The site on this HMA domain-containing protein from Kriegella posed a problem of mixed chemistry. Its largely helical surface set exposed phenylalanines among arginines, a lysine and several carboxylates, so a nanobody had to cover aromatic rings while accommodating charges of both signs. All the structures and changes in binding described here came from a computational model, and none was observed experimentally.

The target sequence was: MVEVYRTNIRDERQADFLVKRLQEKYPTYKINFDLEDCDNILRVEGKELSAQTEHICGILEDFGFKAIILEDIPNEVSNGIE

The starting nanobody, the first baseline, was: EVQLVESGGGQVETGGSLRLSCQASGSTSRIEIMAWFRQRPGKEREFVATITLENGPPTYGSSVKGRFTISRDNAKSTVYLQMNSLKPEDTAVYYCYAQLEYSESWGQGTQVTVSS

Residues are numbered sequentially along each chain, not by an antibody scheme. Replacements were always in the nanobody, and each variant was built on and compared with the baseline, the best design up to that point.

The first variant combined I33K and T59L. In CDR1, Ile33 had packed against target Arg13, Gln14 and Phe17, while Thr59 in CDR2 had hydrogen-bonded to the backbone of target Phe63 and rested on Phe65. With both replacements made, predicted recognition deteriorated. The model could not place the variant reliably. A lysine between a phenyl ring and an arginine seemed unfavorable, and leucine could not supply the hydrogen bond, but these costs could not be separated.

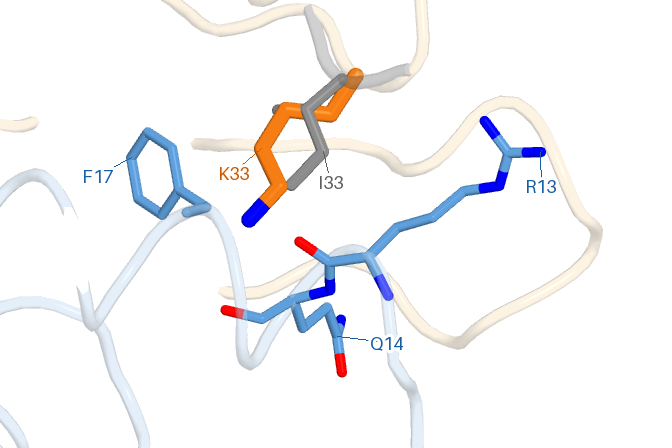
I33K laid onto the baseline pose, with the old side chain in gray, the new one in orange and target Arg13, Gln14 and Phe17 in blue. Each close-up shows one of several predicted models, with close polar atoms joined by dashes; the text goes by what most predictions agree on, which may be fewer bonds.

Next, T59N altered the same threonine, and E104L removed a CDR3 glutamate that formed a salt bridge with target Arg21 while lying near the like-charged Glu24. This variant's computed binding was weaker than the baseline's. Again no dependable pose emerged. Losing the salt bridge was a plausible cause, although the asparagine might have contributed.

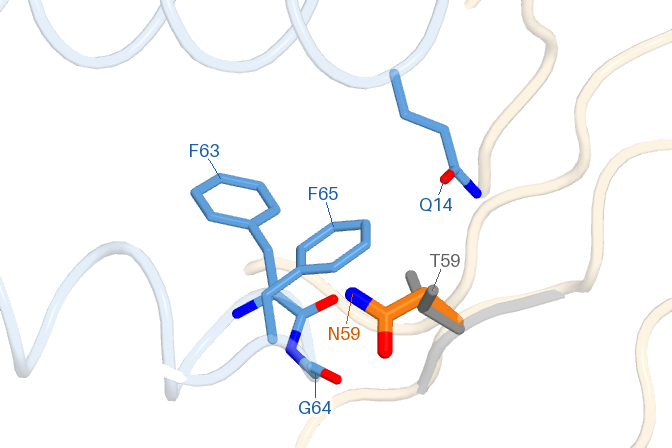
T59N laid onto the baseline pose beside target Gln14, Phe63, Gly64 and Phe65.

I31F and E104W brought in aromatic rings, replacing Ile31, which had no consistent target contact, and once more Glu104, the partner of target Arg21. The predicted effect was weaker binding. The pose was uncertain here too. Both variants lacking Glu104 had thus lost ground, suggesting that its charge mattered, though each carried another replacement.

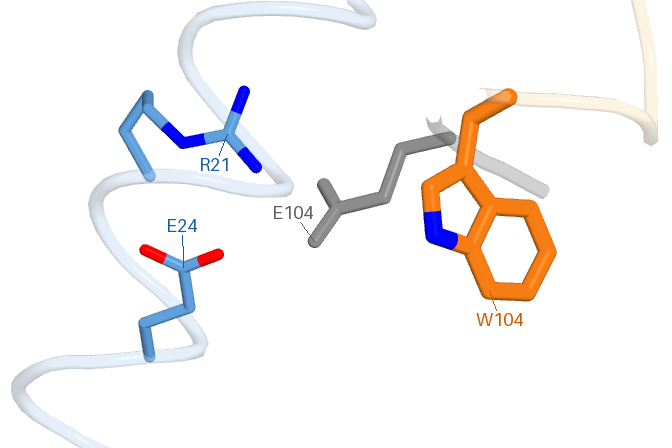
E104W laid onto the baseline pose near target Arg21 and Glu24.

Y97A and Y102K changed a pair of CDR3 tyrosines. Tyr97 had packed on target Phe17 and hydrogen-bonded to Arg21, whereas Tyr102 only grazed Lys20. Modelled in the complex, the variant seemed no different as a binder, and it was not kept. Neither new residue held a contact, but nanobody Ala35 now lay against target Phe17, perhaps making up for some of the lost packing.

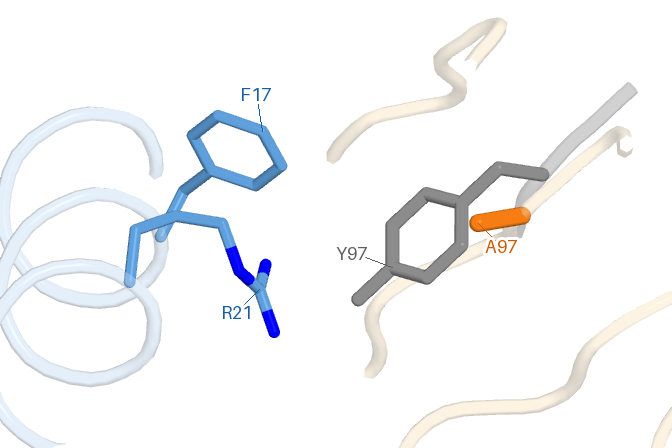
Y97A with target Phe17 and Arg21.

E32D shortened a CDR1 glutamate that lay against target Arg13, close to the negative charge of Asp16. Recognition was predicted to continue essentially unaltered. Asp32 kept the packing and formed a salt bridge with target Arg13, but nanobody Glu54 lost its own bridge and packing there. The arginine had apparently just exchanged one acidic partner for another.

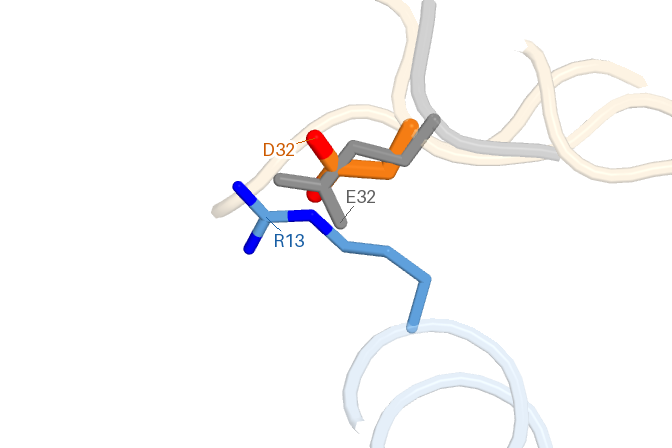
E32D with target Arg13.

P57A replaced a CDR2 proline whose backbone hydrogen-bonded to target Gln14. The computed binding was stronger, and this variant became the baseline. Ala57 only brushed target Gln14, and nanobody Thr52 stopped packing on that residue, but Gln99 in CDR3 gained a hydrogen bond to the backbone of target Arg13. Removing the proline's constraint may have let the loops settle differently, since the local contacts alone did not explain the gain.

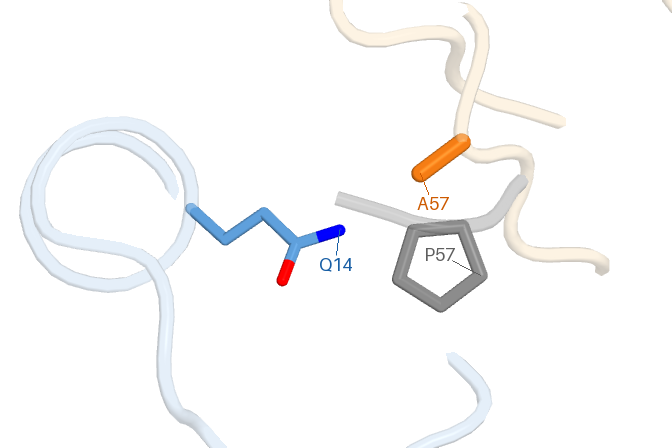
P57A with target Gln14.

E32Q neutralized the glutamate that packed on target Arg13 near Asp16. Binding was predicted to become neither stronger nor weaker. Gln32 preserved the packing and removed the like-charge pairing, which suggested that any repulsion at this position had cost little.

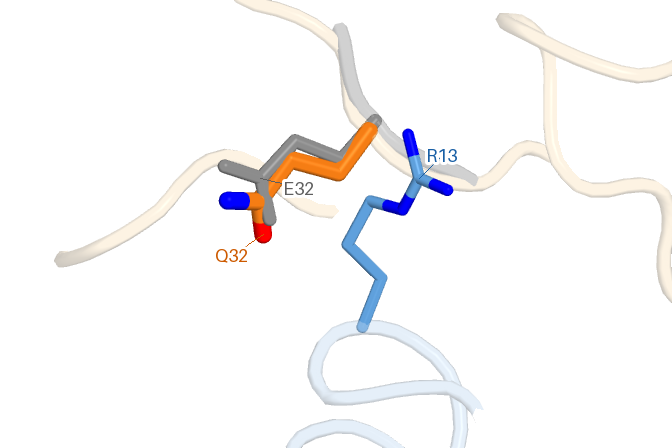
E32Q with target Arg13.

E101K reversed the charge of a CDR3 residue that by now made only glancing contact with target Lys20. In the modelled complex the variant appeared to be a stronger binder, and it was adopted as the baseline. Lys101 formed a salt bridge with target Glu12. The benefit probably came from giving a marginal residue a partner of complementary charge.

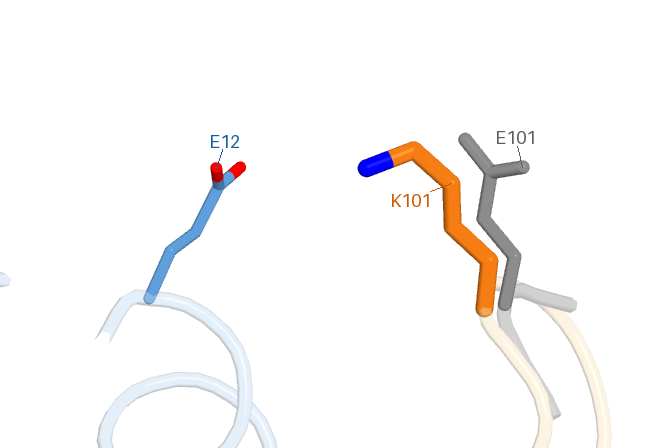
E101K with target Glu12.

I33R and T50S both changed residues that packed on target Phe17, with Ile33 also touching Arg13 and Gln14. Predicted recognition deteriorated sharply. No trustworthy pose was found. Arginine would have put a bulky cation beside target Arg13, and serine lacked threonine's methyl group, so either could have spoiled the nonpolar cover over the ring.

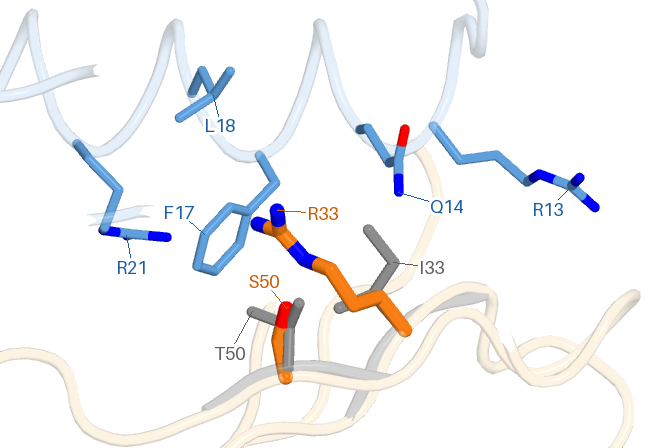
I33R and T50S laid onto the baseline pose near target Arg13, Gln14, Phe17, Leu18 and Arg21.

A35S added a hydroxyl to a CDR1 alanine that was only just in contact with target Phe17. The computed binding was far weaker than the baseline's. The model again failed to settle on a pose, and here a single replacement was responsible. The hydroxyl may have been buried without a partner, or may have disturbed the nanobody's own packing; so light a contact hardly accounted for the loss.

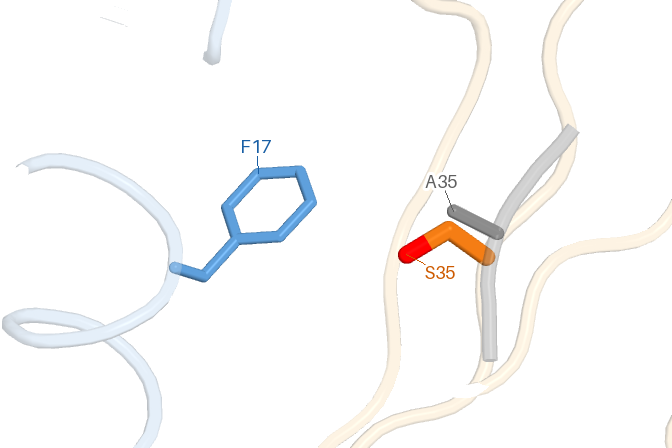
A35S with target Phe17.

I33L exchanged the isoleucine lying on target Arg13, Gln14 and Phe17 for its isomer. The expected effect on binding was negligible, and the baseline stayed. Leu33 kept target Gln14 and Phe17 but let go of Arg13, while nanobody Gln99 traded packing on target Lys20 for a hydrogen bond to the Phe17 backbone. Either aliphatic shape seemed adequate beside the ring.

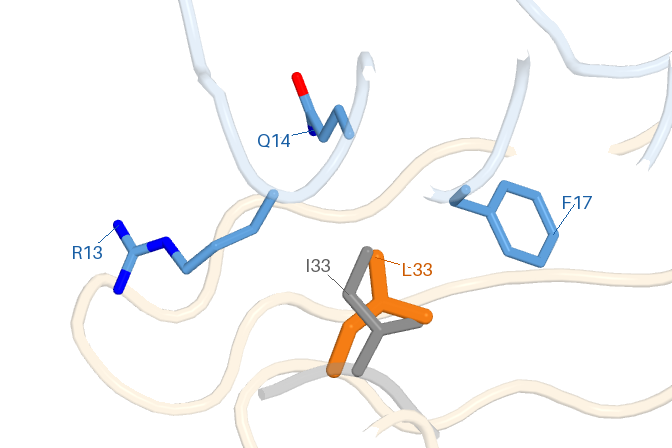
I33L with target Arg13, Gln14 and Phe17.

T59A and Q99N shortened the threonine bonded to the backbone of target Phe63 and the glutamine packed on target Phe17 and Lys20. The modelled variant seemed a weaker binder. Asn99 kept that packing and hydrogen-bonded to target Asp16 and Lys20, and the backbone of nanobody Ser103 also bonded to that lysine. However, Ala59 merely skimmed target Phe63, and nanobody Thr50 came away from target Phe17. The losses in CDR2 may have outweighed the new bonds, although neither replacement was isolated.

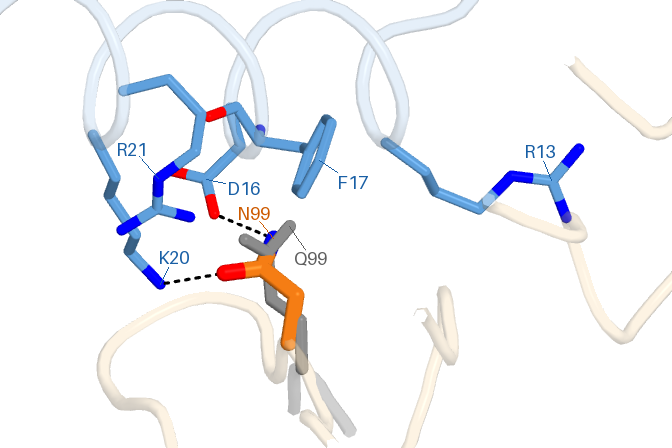
Q99N with target Arg13, Asp16, Phe17, Lys20 and Arg21.

N55E accompanied Q99Y in the next variant. Asn55 in CDR2 had lightly touched target Asp11 and Arg13, and Gln99 had lain against target Phe17 and Lys20. With these replacements, recognition was predicted to fall steeply. There was no reliable pose to inspect. A carboxylate near target Asp11 and a large ring crowded against the helix were both plausible liabilities.

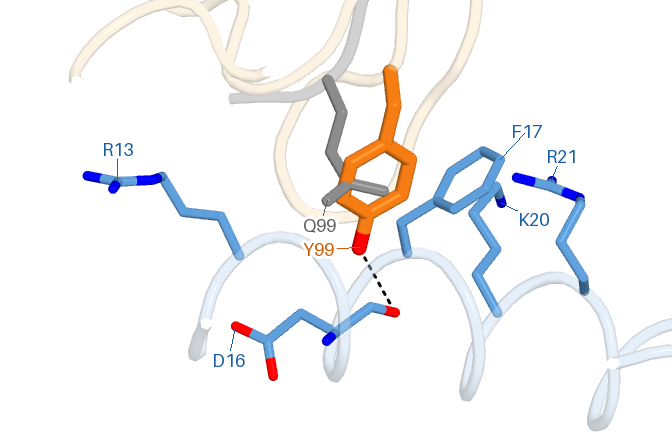
Q99Y laid onto the baseline pose near target Arg13, Asp16, Phe17, Lys20 and Arg21.

T59L was then made alone, at the threonine that bonded to the backbone of target Phe63 and packed on Phe65. Its computed binding was weaker than the baseline's. Leu59 packed on target Gln14 and Phe65, and framework Glu44 gained a salt bridge with target Lys25, but the backbone hydrogen bond was gone. As with alanine, the result suggested that nonpolar contact could not substitute for that bond.

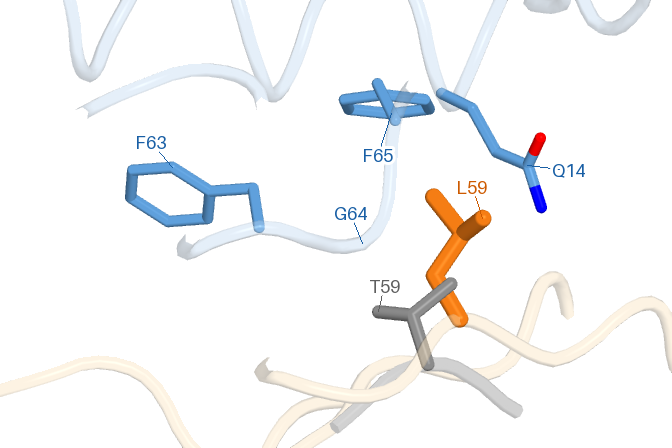
T59L with target Gln14, Phe63, Gly64 and Phe65.

Y97S removed the tyrosine that touched target Phe17 and bonded to Arg21. The predicted result was binding of about the same strength. Ser97 made no lasting contact and nanobody Gln99 slipped off target Lys20, but nanobody Thr50 and Thr52 both gained hydrogen bonds to target Gln14. Together with the earlier alanine, this implied that the interface could adjust to losing the tyrosine.

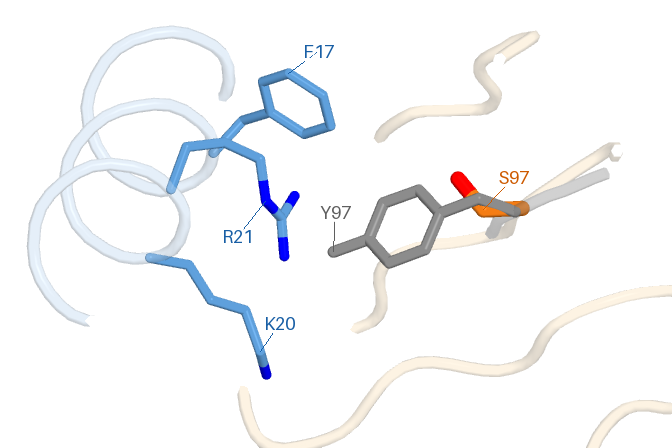
Y97S with target Phe17, Lys20 and Arg21.

I33L returned together with T52V. Ile33 had covered target Arg13, Gln14 and Phe17, and Thr52 at this stage packed on target Arg13. The modelled variant appeared to bind more strongly and became the baseline. Leu33 and Gln99 rearranged their contacts as they had with I33L alone, while Val52 packed on both Arg13 and Gln14 of the target. Since the leucine by itself had been neutral, the gain pointed to valine, alone or in concert with it. A methyl in place of a hydroxyl probably suited the aliphatic stems of those target side chains.

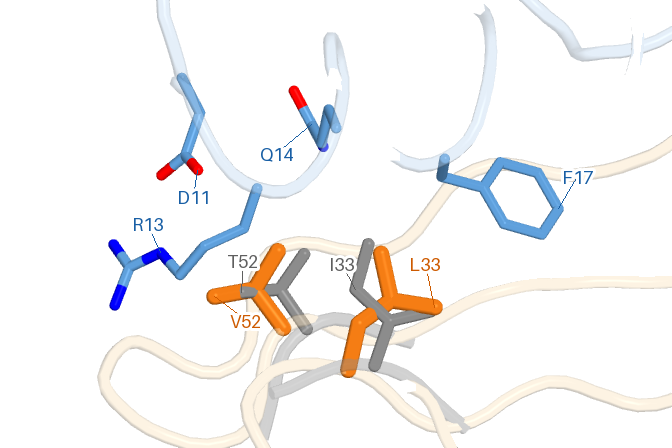
I33L and T52V with target Asp11, Arg13, Gln14 and Phe17.

T59N was now made singly, again at the threonine engaging target Phe63 and Phe65. Predicted recognition remained much the same, and the threonine was retained. Asn59 hydrogen-bonded to the backbones of target Phe63 and Gly64 and still packed on Phe65, supporting the idea that this position needed a hydrogen-bonding side chain. It also shifted suspicion for the earlier T59N/E104L loss toward E104L, although the baseline had since changed.

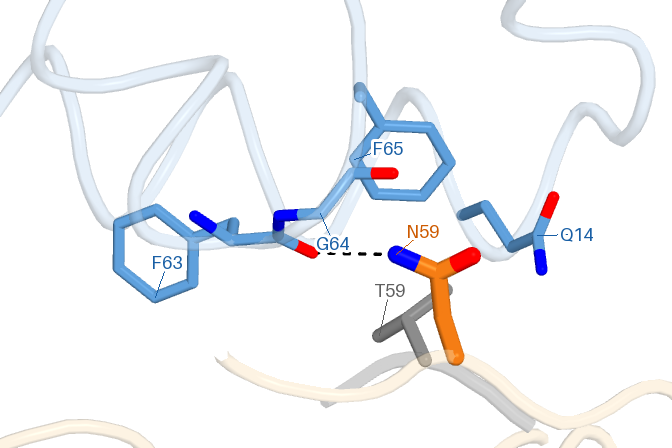
T59N with target Gln14, Phe63, Gly64 and Phe65.

P58S and L100Q replaced a CDR2 proline with no regular target contact and a CDR3 leucine that only brushed target Lys20. The computed binding was stronger than the baseline's, and both were kept. Ser58 just reached target Gln14, and Gln100 skimmed target Asp16 and Lys20. Elsewhere, nanobody Gln99 gained a hydrogen bond to target Asp16, while Thr50 lost its packing on target Phe17. The benefit was probably indirect and could not be assigned to either replacement.

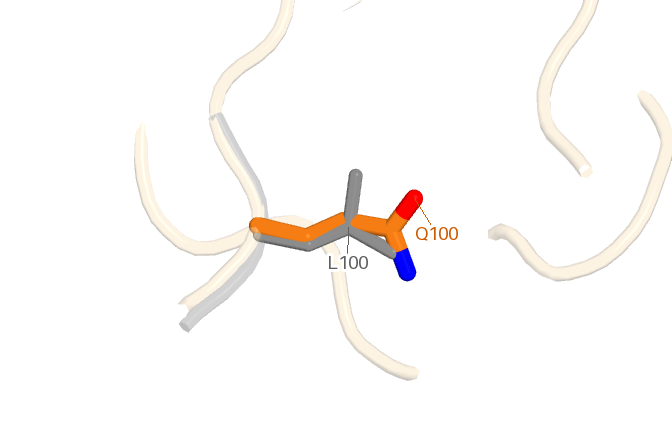
L100Q, with no target residue close enough to be drawn.

That last variant was the best overall, carrying I33L, T52V, P57A, P58S, L100Q and E101K. It was predicted to bind far better than the starting nanobody, with moderate confidence in the modelled interface.

Its sequence was: EVQLVESGGGQVETGGSLRLSCQASGSTSRIELMAWFRQRPGKEREFVATIVLENGASTYGSSVKGRFTISRDNAKSTVYLQMNSLKPEDTAVYYCYAQQKYSESWGQGTQVTVSS

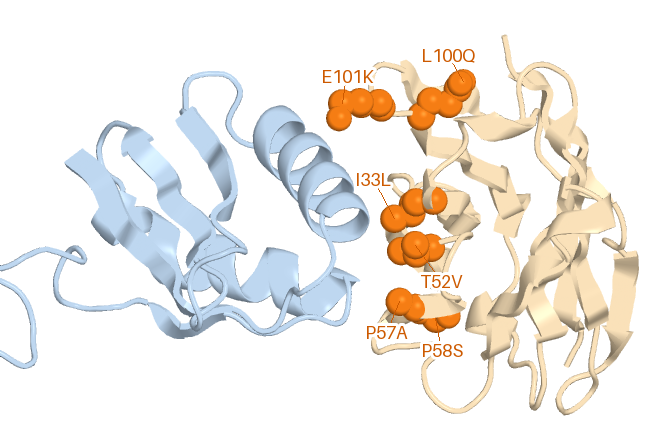
The final complex, with the target in pale blue, the nanobody in pale orange and the side chains that differ from the start as orange spheres.

Taken together, the predictions favored nonpolar cover for the target's phenylalanines. Nanobody Leu33 lay on target Phe17, the unvaried framework residues Phe37 and Phe47 contacted both Phe17 and Phe63, and Val52 packed alongside on target Arg13 and Gln14. Nanobody position 33 accepted isoleucine or leucine, and position 35 strongly preferred alanine to serine. Tyr97 also touched target Phe17 but appeared dispensable.

Around this center, the predictions favored well-matched polar groups: threonine or asparagine at nanobody position 59 for the backbone of target Phe63, and glutamine at 99 for target Asp16 and the neighboring helix backbone. Nanobody Glu54 and Glu104 paired with target Arg13 and Arg21, respectively, and Asn55 bonded to target Asp11. Lysine was preferred to glutamate at nanobody position 101, although its bridge to target Glu12 was not evident in the final model. Both CDR2 prolines gave way in improved variants, though only P57A was tested alone.

The clearest things to avoid were a hydroxyl at nanobody position 35 and a nonpolar side chain at 59. With less certainty, because they were tried only in pairs, the predictions also disfavored a positive charge at 33, a hydrophobic substitute for Glu104, and glutamate at 55 combined with tyrosine at 99.